# Designing a nanobody against a bacterial DNA polymerase beta domain protein

Our target is a DNA polymerase beta domain protein region from bacteria, possibly one domain of a larger protein. The site spans helices, a strand and loops, and mixes hydrophobic side chains with charged ones.

Here is the target: MAVEQATIFKTPGADDPALAEIVRRLVEAYQPERIYLFGSVARGDAGAHSDYDLLVVVPDDAPLERRRSKLAYEALRGTGTAADVLVCTRSYFEDRRLLKASLPGTVQREGRLLHGA

And here is our starting binder, a nanobody: EVQLVESGGGQVETGGSLRLSCQASGSTSRIWNMAWFRQRPGKEREFVATIMRRGSSTTYGSSVKGRFTISRDNAKSTVYLQMNSLKPEDTAVYYCYADLPNSDSWGQGTQVTVSS

Every structure and binding effect I describe is computed, not measured. Numbering is sequential along each chain, without an antibody scheme. Each candidate makes substitutions in the best binder so far, which I call the working design.

1. We begin with Trp32 to Asp and Arg54 to Asn. Trp32, in CDR1, lies against target Leu86, Val87, Cys88, Tyr92 and Leu103; Arg54, in CDR2, salt-bridges target Asp84. Set against the working design, this variant is a weaker predicted binder. No reliable pose emerges, and I suspect a carboxylate suits that hydrophobic patch poorly.

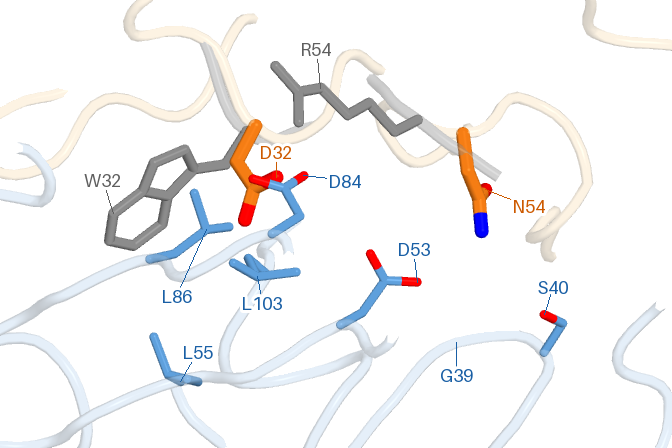
Trp32 to Asp and Arg54 to Asn, with old side chains gray, new ones orange, and target residues, including Asp84 and Leu86, blue. Here and below, any dashes link polar atoms that lie close in one sampled model; the description keeps to bonds found in a majority of the models.

2. Next, in CDR3, come Tyr97 to Asp and Asp99 to Leu. Tyr97 touches target Ala101. Asp99 salt-bridges the target's Arg96, touches its Ser102, and hydrogen-bonds to its Tyr92 and Leu103 backbone. Following these substitutions, the modelled complex is less stable. Its geometry is uncertain, but leucine cannot supply those polar bonds.

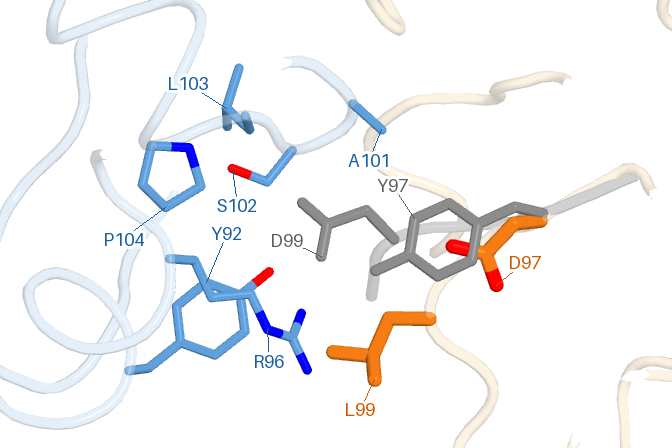
Tyr97 to Asp and Asp99 to Leu, with target Tyr92, Arg96 and Ala101.

3. Take Asn33 to Arg and Leu100 to Gln. Asn33 hydrogen-bonds to the target's Thr106 and its Ala101 and Ser102 backbone; Leu100's backbone bonds to target Tyr92. If we apply both, binding is expected to go down. The model cannot place the binder confidently; perhaps arginine crowds the target's loop.

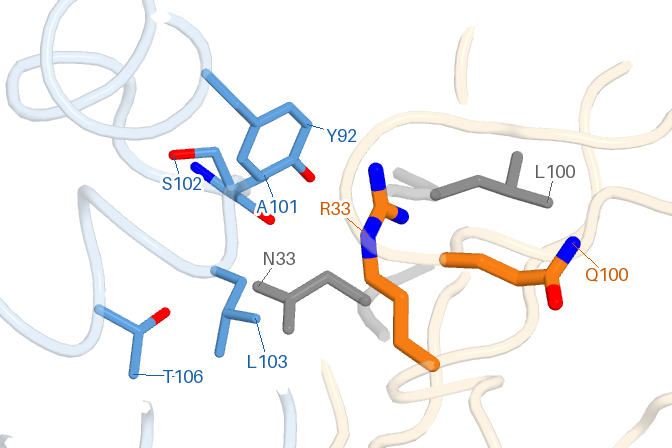
Asn33 to Arg and Leu100 to Gln, near target Tyr92, Ser102 and Thr106.

4. This candidate combines Thr50 to Ser, Tyr97 to Phe, Asp99 to Leu and Asp104 to Tyr. Thr50 and Tyr97 touch target Ala101, and Asp99 pairs with target Arg96, which Asp104 grazes. The variant is predicted to bind less avidly than the working design. Without a dependable structure, I can only suspect the loss of Asp99 again.

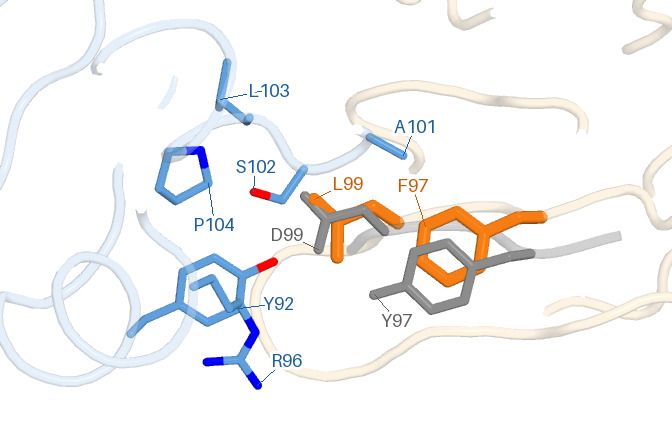
Asp99 to Leu and Tyr97 to Phe, beside target Arg96 and Ala101.

5. Now consider Asn33 to His and Gly55 to Ser. Asn33 bonds to the target's loop, while Gly55 makes no lasting contact. The pair compromises predicted affinity. The pose is unresolved, though a rigid ring may fit badly where asparagine sat.

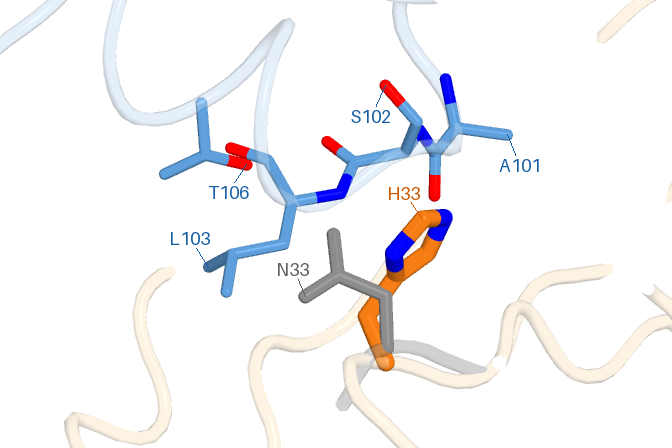
Asn33 to His, with target Ala101, Ser102 and Thr106.

6. Here we have Thr50 to Ser, Ser57 to Asp, Pro101 to Lys and Asn102 to Asp. Thr50 hydrogen-bonds to the target's Ala101 backbone and Ser57 to its Glu110; Asn102 touches its Tyr92, which Pro101 brushes. As I read the prediction, this is a loss for binding. The new contacts are uncertain, but Asp57 could repel target Glu110.

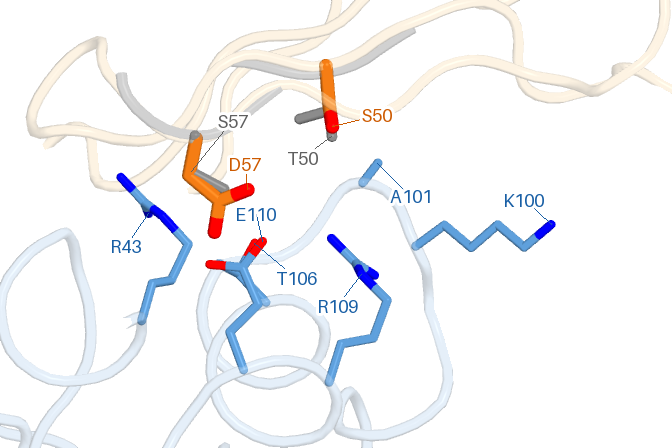
Ser57 to Asp and Thr50 to Ser, near target Ala101 and Glu110.

7. Ser57 to Tyr and Asp99 to Leu replace the partners of target Glu110 and Arg96. Compared with the working design, this variant is computed to be a weaker binder. It finds no convincing pose, plausibly because two polar attachments are disturbed together.

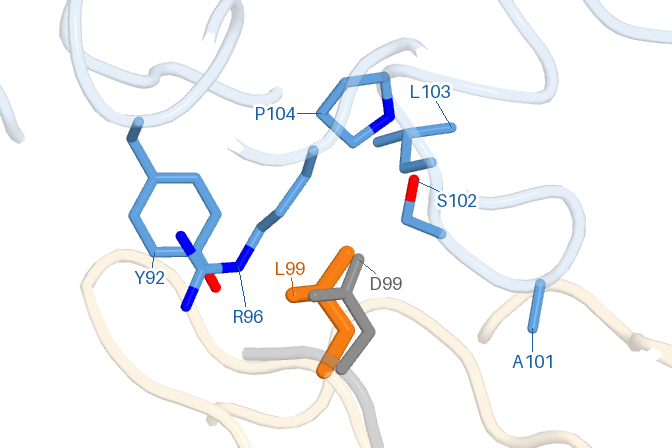
Asp99 to Leu, among target Tyr92, Arg96 and Leu103.

8. What about Asp99 to Lys and Ser103 to Trp? Both old residues engage target Arg96, Ser103 through its backbone. After the change, the complex is predicted to be less stable. I have no trustworthy geometry, but lysine would bring a positive charge toward that arginine.

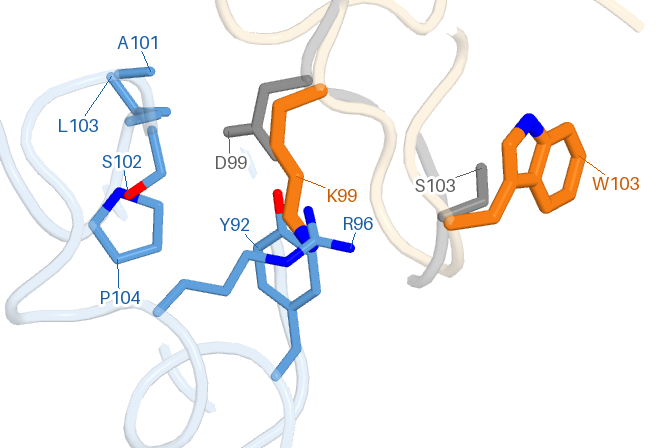
Asp99 to Lys and Ser103 to Trp, with target Tyr92 and Arg96.

9. Staying in CDR3, we try Asn102 to Phe and Ser103 to Asp, where the old residues contact target Tyr92 and Arg96 respectively. With these applied, predicted binding stays about flat. Phe102 rests against target Arg67, Cys88 and Thr89, while Asp103 loses the backbone bond to target Arg96. The effects may cancel, and neither substitution is kept.

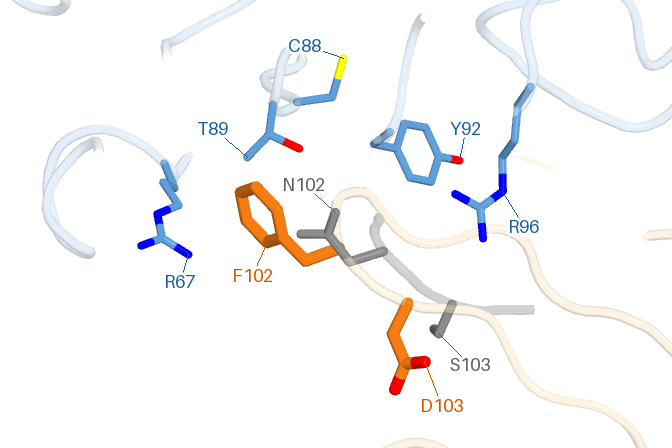
Asn102 to Phe and Ser103 to Asp, near target Arg67, Cys88 and Arg96.

10. At those same contacts with target Tyr92 and Arg96, we now make Asn102 to Asp and Ser103 to Pro. This variant is expected to bind less avidly than the working design. No clear pose results; proline may bend CDR3 unfavorably.

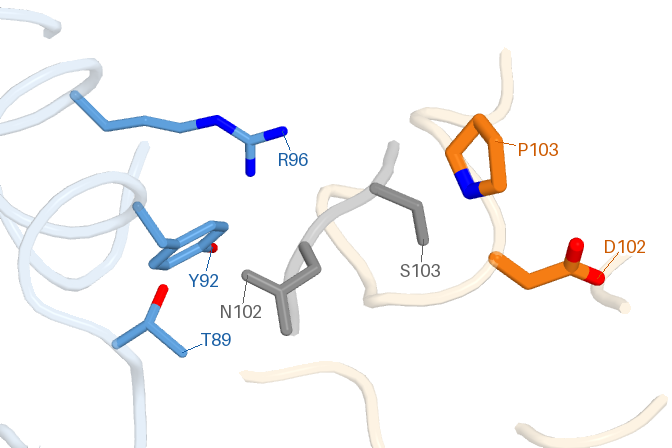
Asn102 to Asp and Ser103 to Pro, beside target Tyr92 and Arg96.

11. Next are Ala35 to Phe, Thr50 to Gln, Arg54 to His and Tyr97 to Leu. Arg54 pairs with target Asp84, and the others surround target Ala101. These substitutions compromise modelled affinity. The placement is unreliable, but larger side chains at 35 and 50 may fill the space that the target's alanine needs.

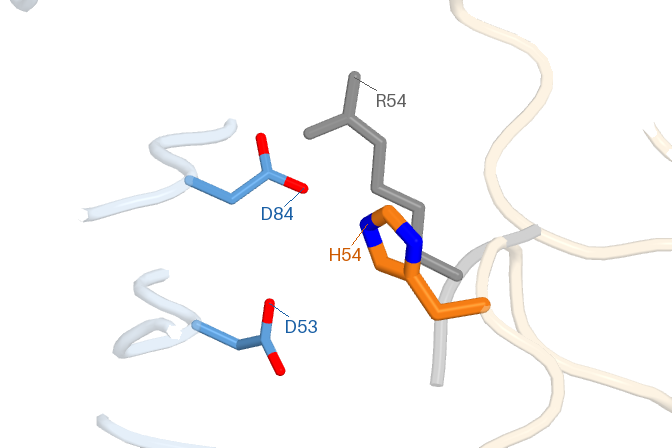
Arg54 to His, with target Asp53 and Asp84.

12. Then we make Trp32 to Phe and Leu100 to Asn. Trp32 covers the target's hydrophobic patch, and Leu100's backbone bonds to target Tyr92. The way I see it, this is a predicted gain for binding, and both enter the working design. Phe32 keeps target Leu86, Tyr92 and Leu103, while Asn100's backbone bonds to target Arg96. Either a better-fitting ring or the shifted bond could be responsible.

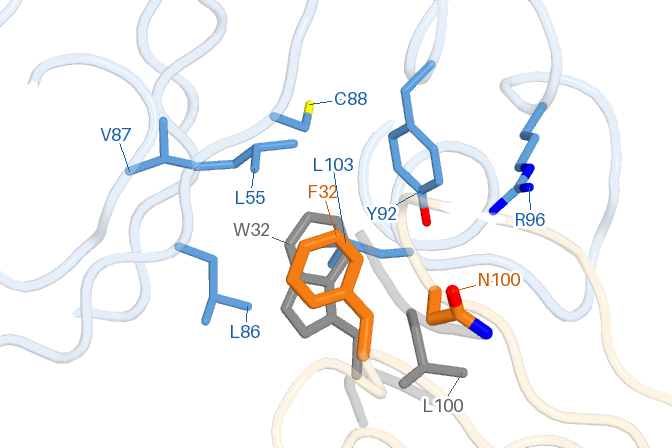
Trp32 to Phe and Leu100 to Asn, among target Leu86, Tyr92, Arg96 and Leu103.

13. Now come Asn33 to Met, Arg53 to Trp, Asn102 to Asp and Ser103 to Asp. Asn33 bonds to the target's loop, Arg53 grazes its Leu86, Ser103 now only brushes its Arg96, and Asn102 has no steady partner. Against the working design, this variant is a stronger predicted binder, so all four carry forward. Met33 trades hydrogen bonds for packing alone, against target Ala101, Ser102 and Leu103. The other three make little or no contact, and binder Arg54 stops packing against target Asp84. Flexible, neutral methionine may fit where arginine and histidine seemingly do not, though nothing isolates its effect.

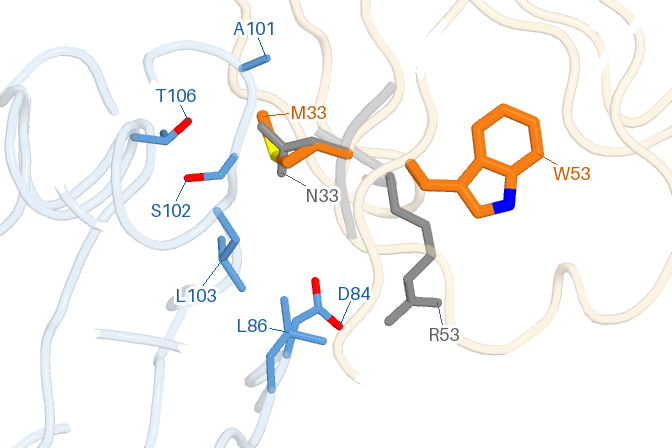
Asn33 to Met and Arg53 to Trp, near target Leu86, Ser102 and Leu103.

14. Back in CDR1, take Arg30 to Glu and Phe32 to Leu. Arg30 sits near the like-charged target Arg68, and Phe32 on the hydrophobic patch. Following these substitutions, the modelled complex is far less stable, with no credible pose. The charge reversal looks helpful on paper, so I suspect the missing aromatic ring.

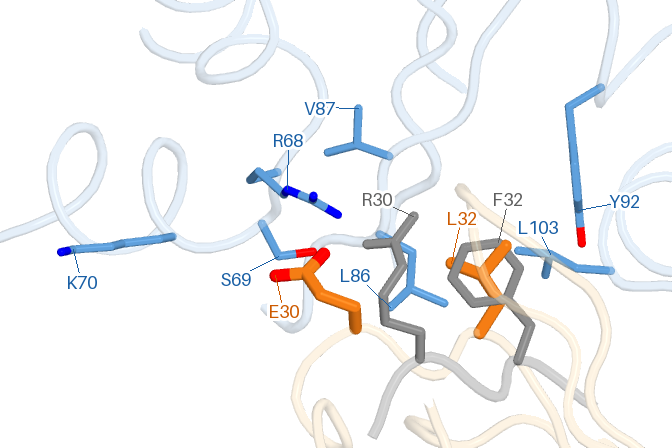
Arg30 to Glu and Phe32 to Leu, with target Arg68, Leu86 and Tyr92.

15. Consider Ser56 to His and Asp99 to Ser. Ser56 skims target Ser40 and Arg43, while Asp99 still holds target Tyr92, Arg96 and Leu103. If we make both, computed binding goes down sharply. The contacts cannot be read with confidence, but serine is probably too short for that network, and it lacks the charge.

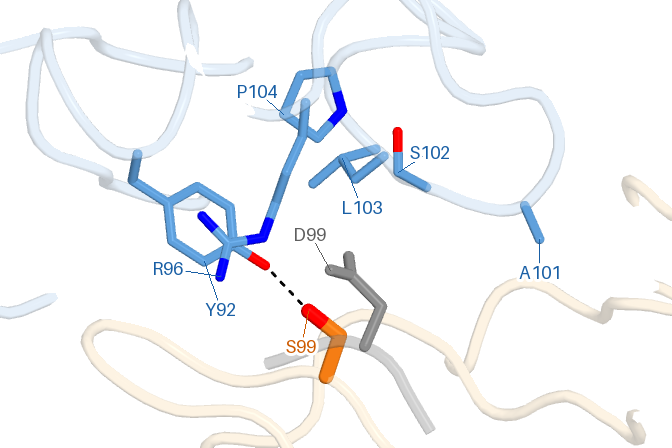
Asp99 to Ser, beside target Tyr92, Arg96 and Leu103.

16. Arg30 to Ile and Asp99 to Glu alter the neighbor of target Arg68 and the partner of target Arg96. This variant is predicted to bind less avidly than the working design. Ile30 makes no steady contact; Glu99 keeps the hydrogen bonds but loses the salt bridge. Other contacts shift: binder Asn100 gains a backbone bond to target Tyr92, and binder Thr50 loses its bond to target Ala101. Glutamate's extra carbon may displace its charge.

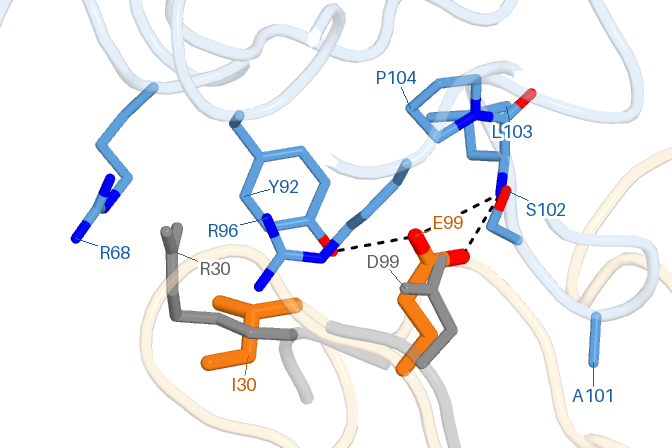
Arg30 to Ile and Asp99 to Glu, near target Arg68, Tyr92 and Arg96.

17. We turn to Met34 to Ile and Asp103 to Glu. Met34 has no regular target contact, and Asp103 only grazes target Arg96. The pair boosts predicted affinity and joins the working design. Neither new residue touches the target more, although binder Pro101 settles against target Tyr92 and binder Met33 leaves target Ala101. These contacts do not clearly explain the gain.

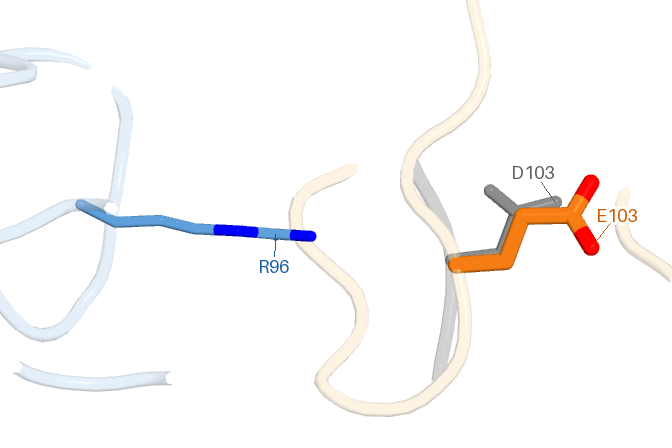
Asp103 to Glu, with target Arg96.

18. This candidate carries Ser57 to Tyr, Tyr97 to Phe, Asp99 to Asn and Pro101 to Val. The old residues contact target Glu110, Ala101, Arg96 and Tyr92 respectively. I read this as a large predicted loss for binding. No firm pose emerges; asparagine cannot form the salt bridge, though any of the four may contribute.

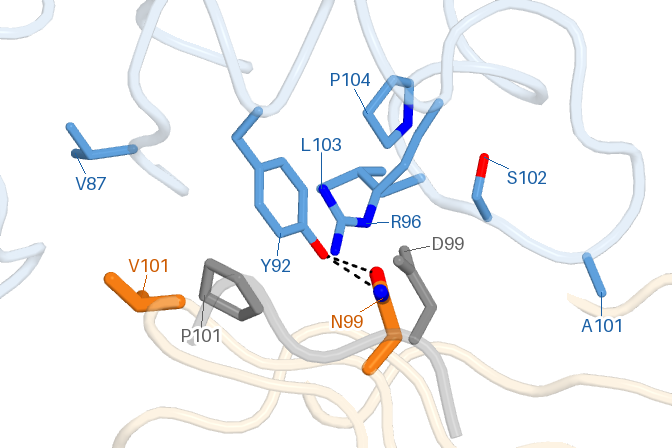
Asp99 to Asn and Pro101 to Val, among target Tyr92, Arg96 and Leu103.

The best design overall is candidate 17, confidently modelled and predicted to bind far better than the start. It carries Phe32, Met33, Ile34, Trp53, Asn100, Asp102 and Glu103.

Here is its sequence: EVQLVESGGGQVETGGSLRLSCQASGSTSRIFMIAWFRQRPGKEREFVATIMWRGSSTTYGSSVKGRFTISRDNAKSTVYLQMNSLKPEDTAVYYCYADNPDEDSWGQGTQVTVSS

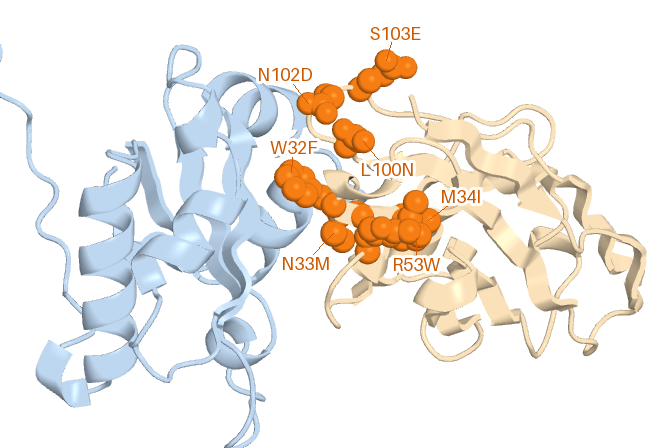
The final complex, target pale blue and binder pale orange, with side chains that differ from the start as orange spheres.

So what does this target want? The predictions favor aspartate at binder position 99, bonding to target Tyr92, Arg96 and the Leu103 backbone. Every candidate replacing it fares worse, although none changes it alone. They also favor an aromatic ring at 32 over target Leu86, Tyr92 and Leu103, and a flexible, neutral residue such as methionine at 33.

The favored design keeps target Ala101 enclosed by binder Ala35, Phe37, Phe47, Thr50 and Tyr97, and keeps the small hydroxyl residues Ser57 and Thr59 facing target Glu110 and Arg109. With the caution that substitutions always come in groups here, the predictions argue against losing the ring at 32, arginine or histidine at 33, bulk at 35 and 50, aspartate or tyrosine at 57, and any change of charge or length at 99.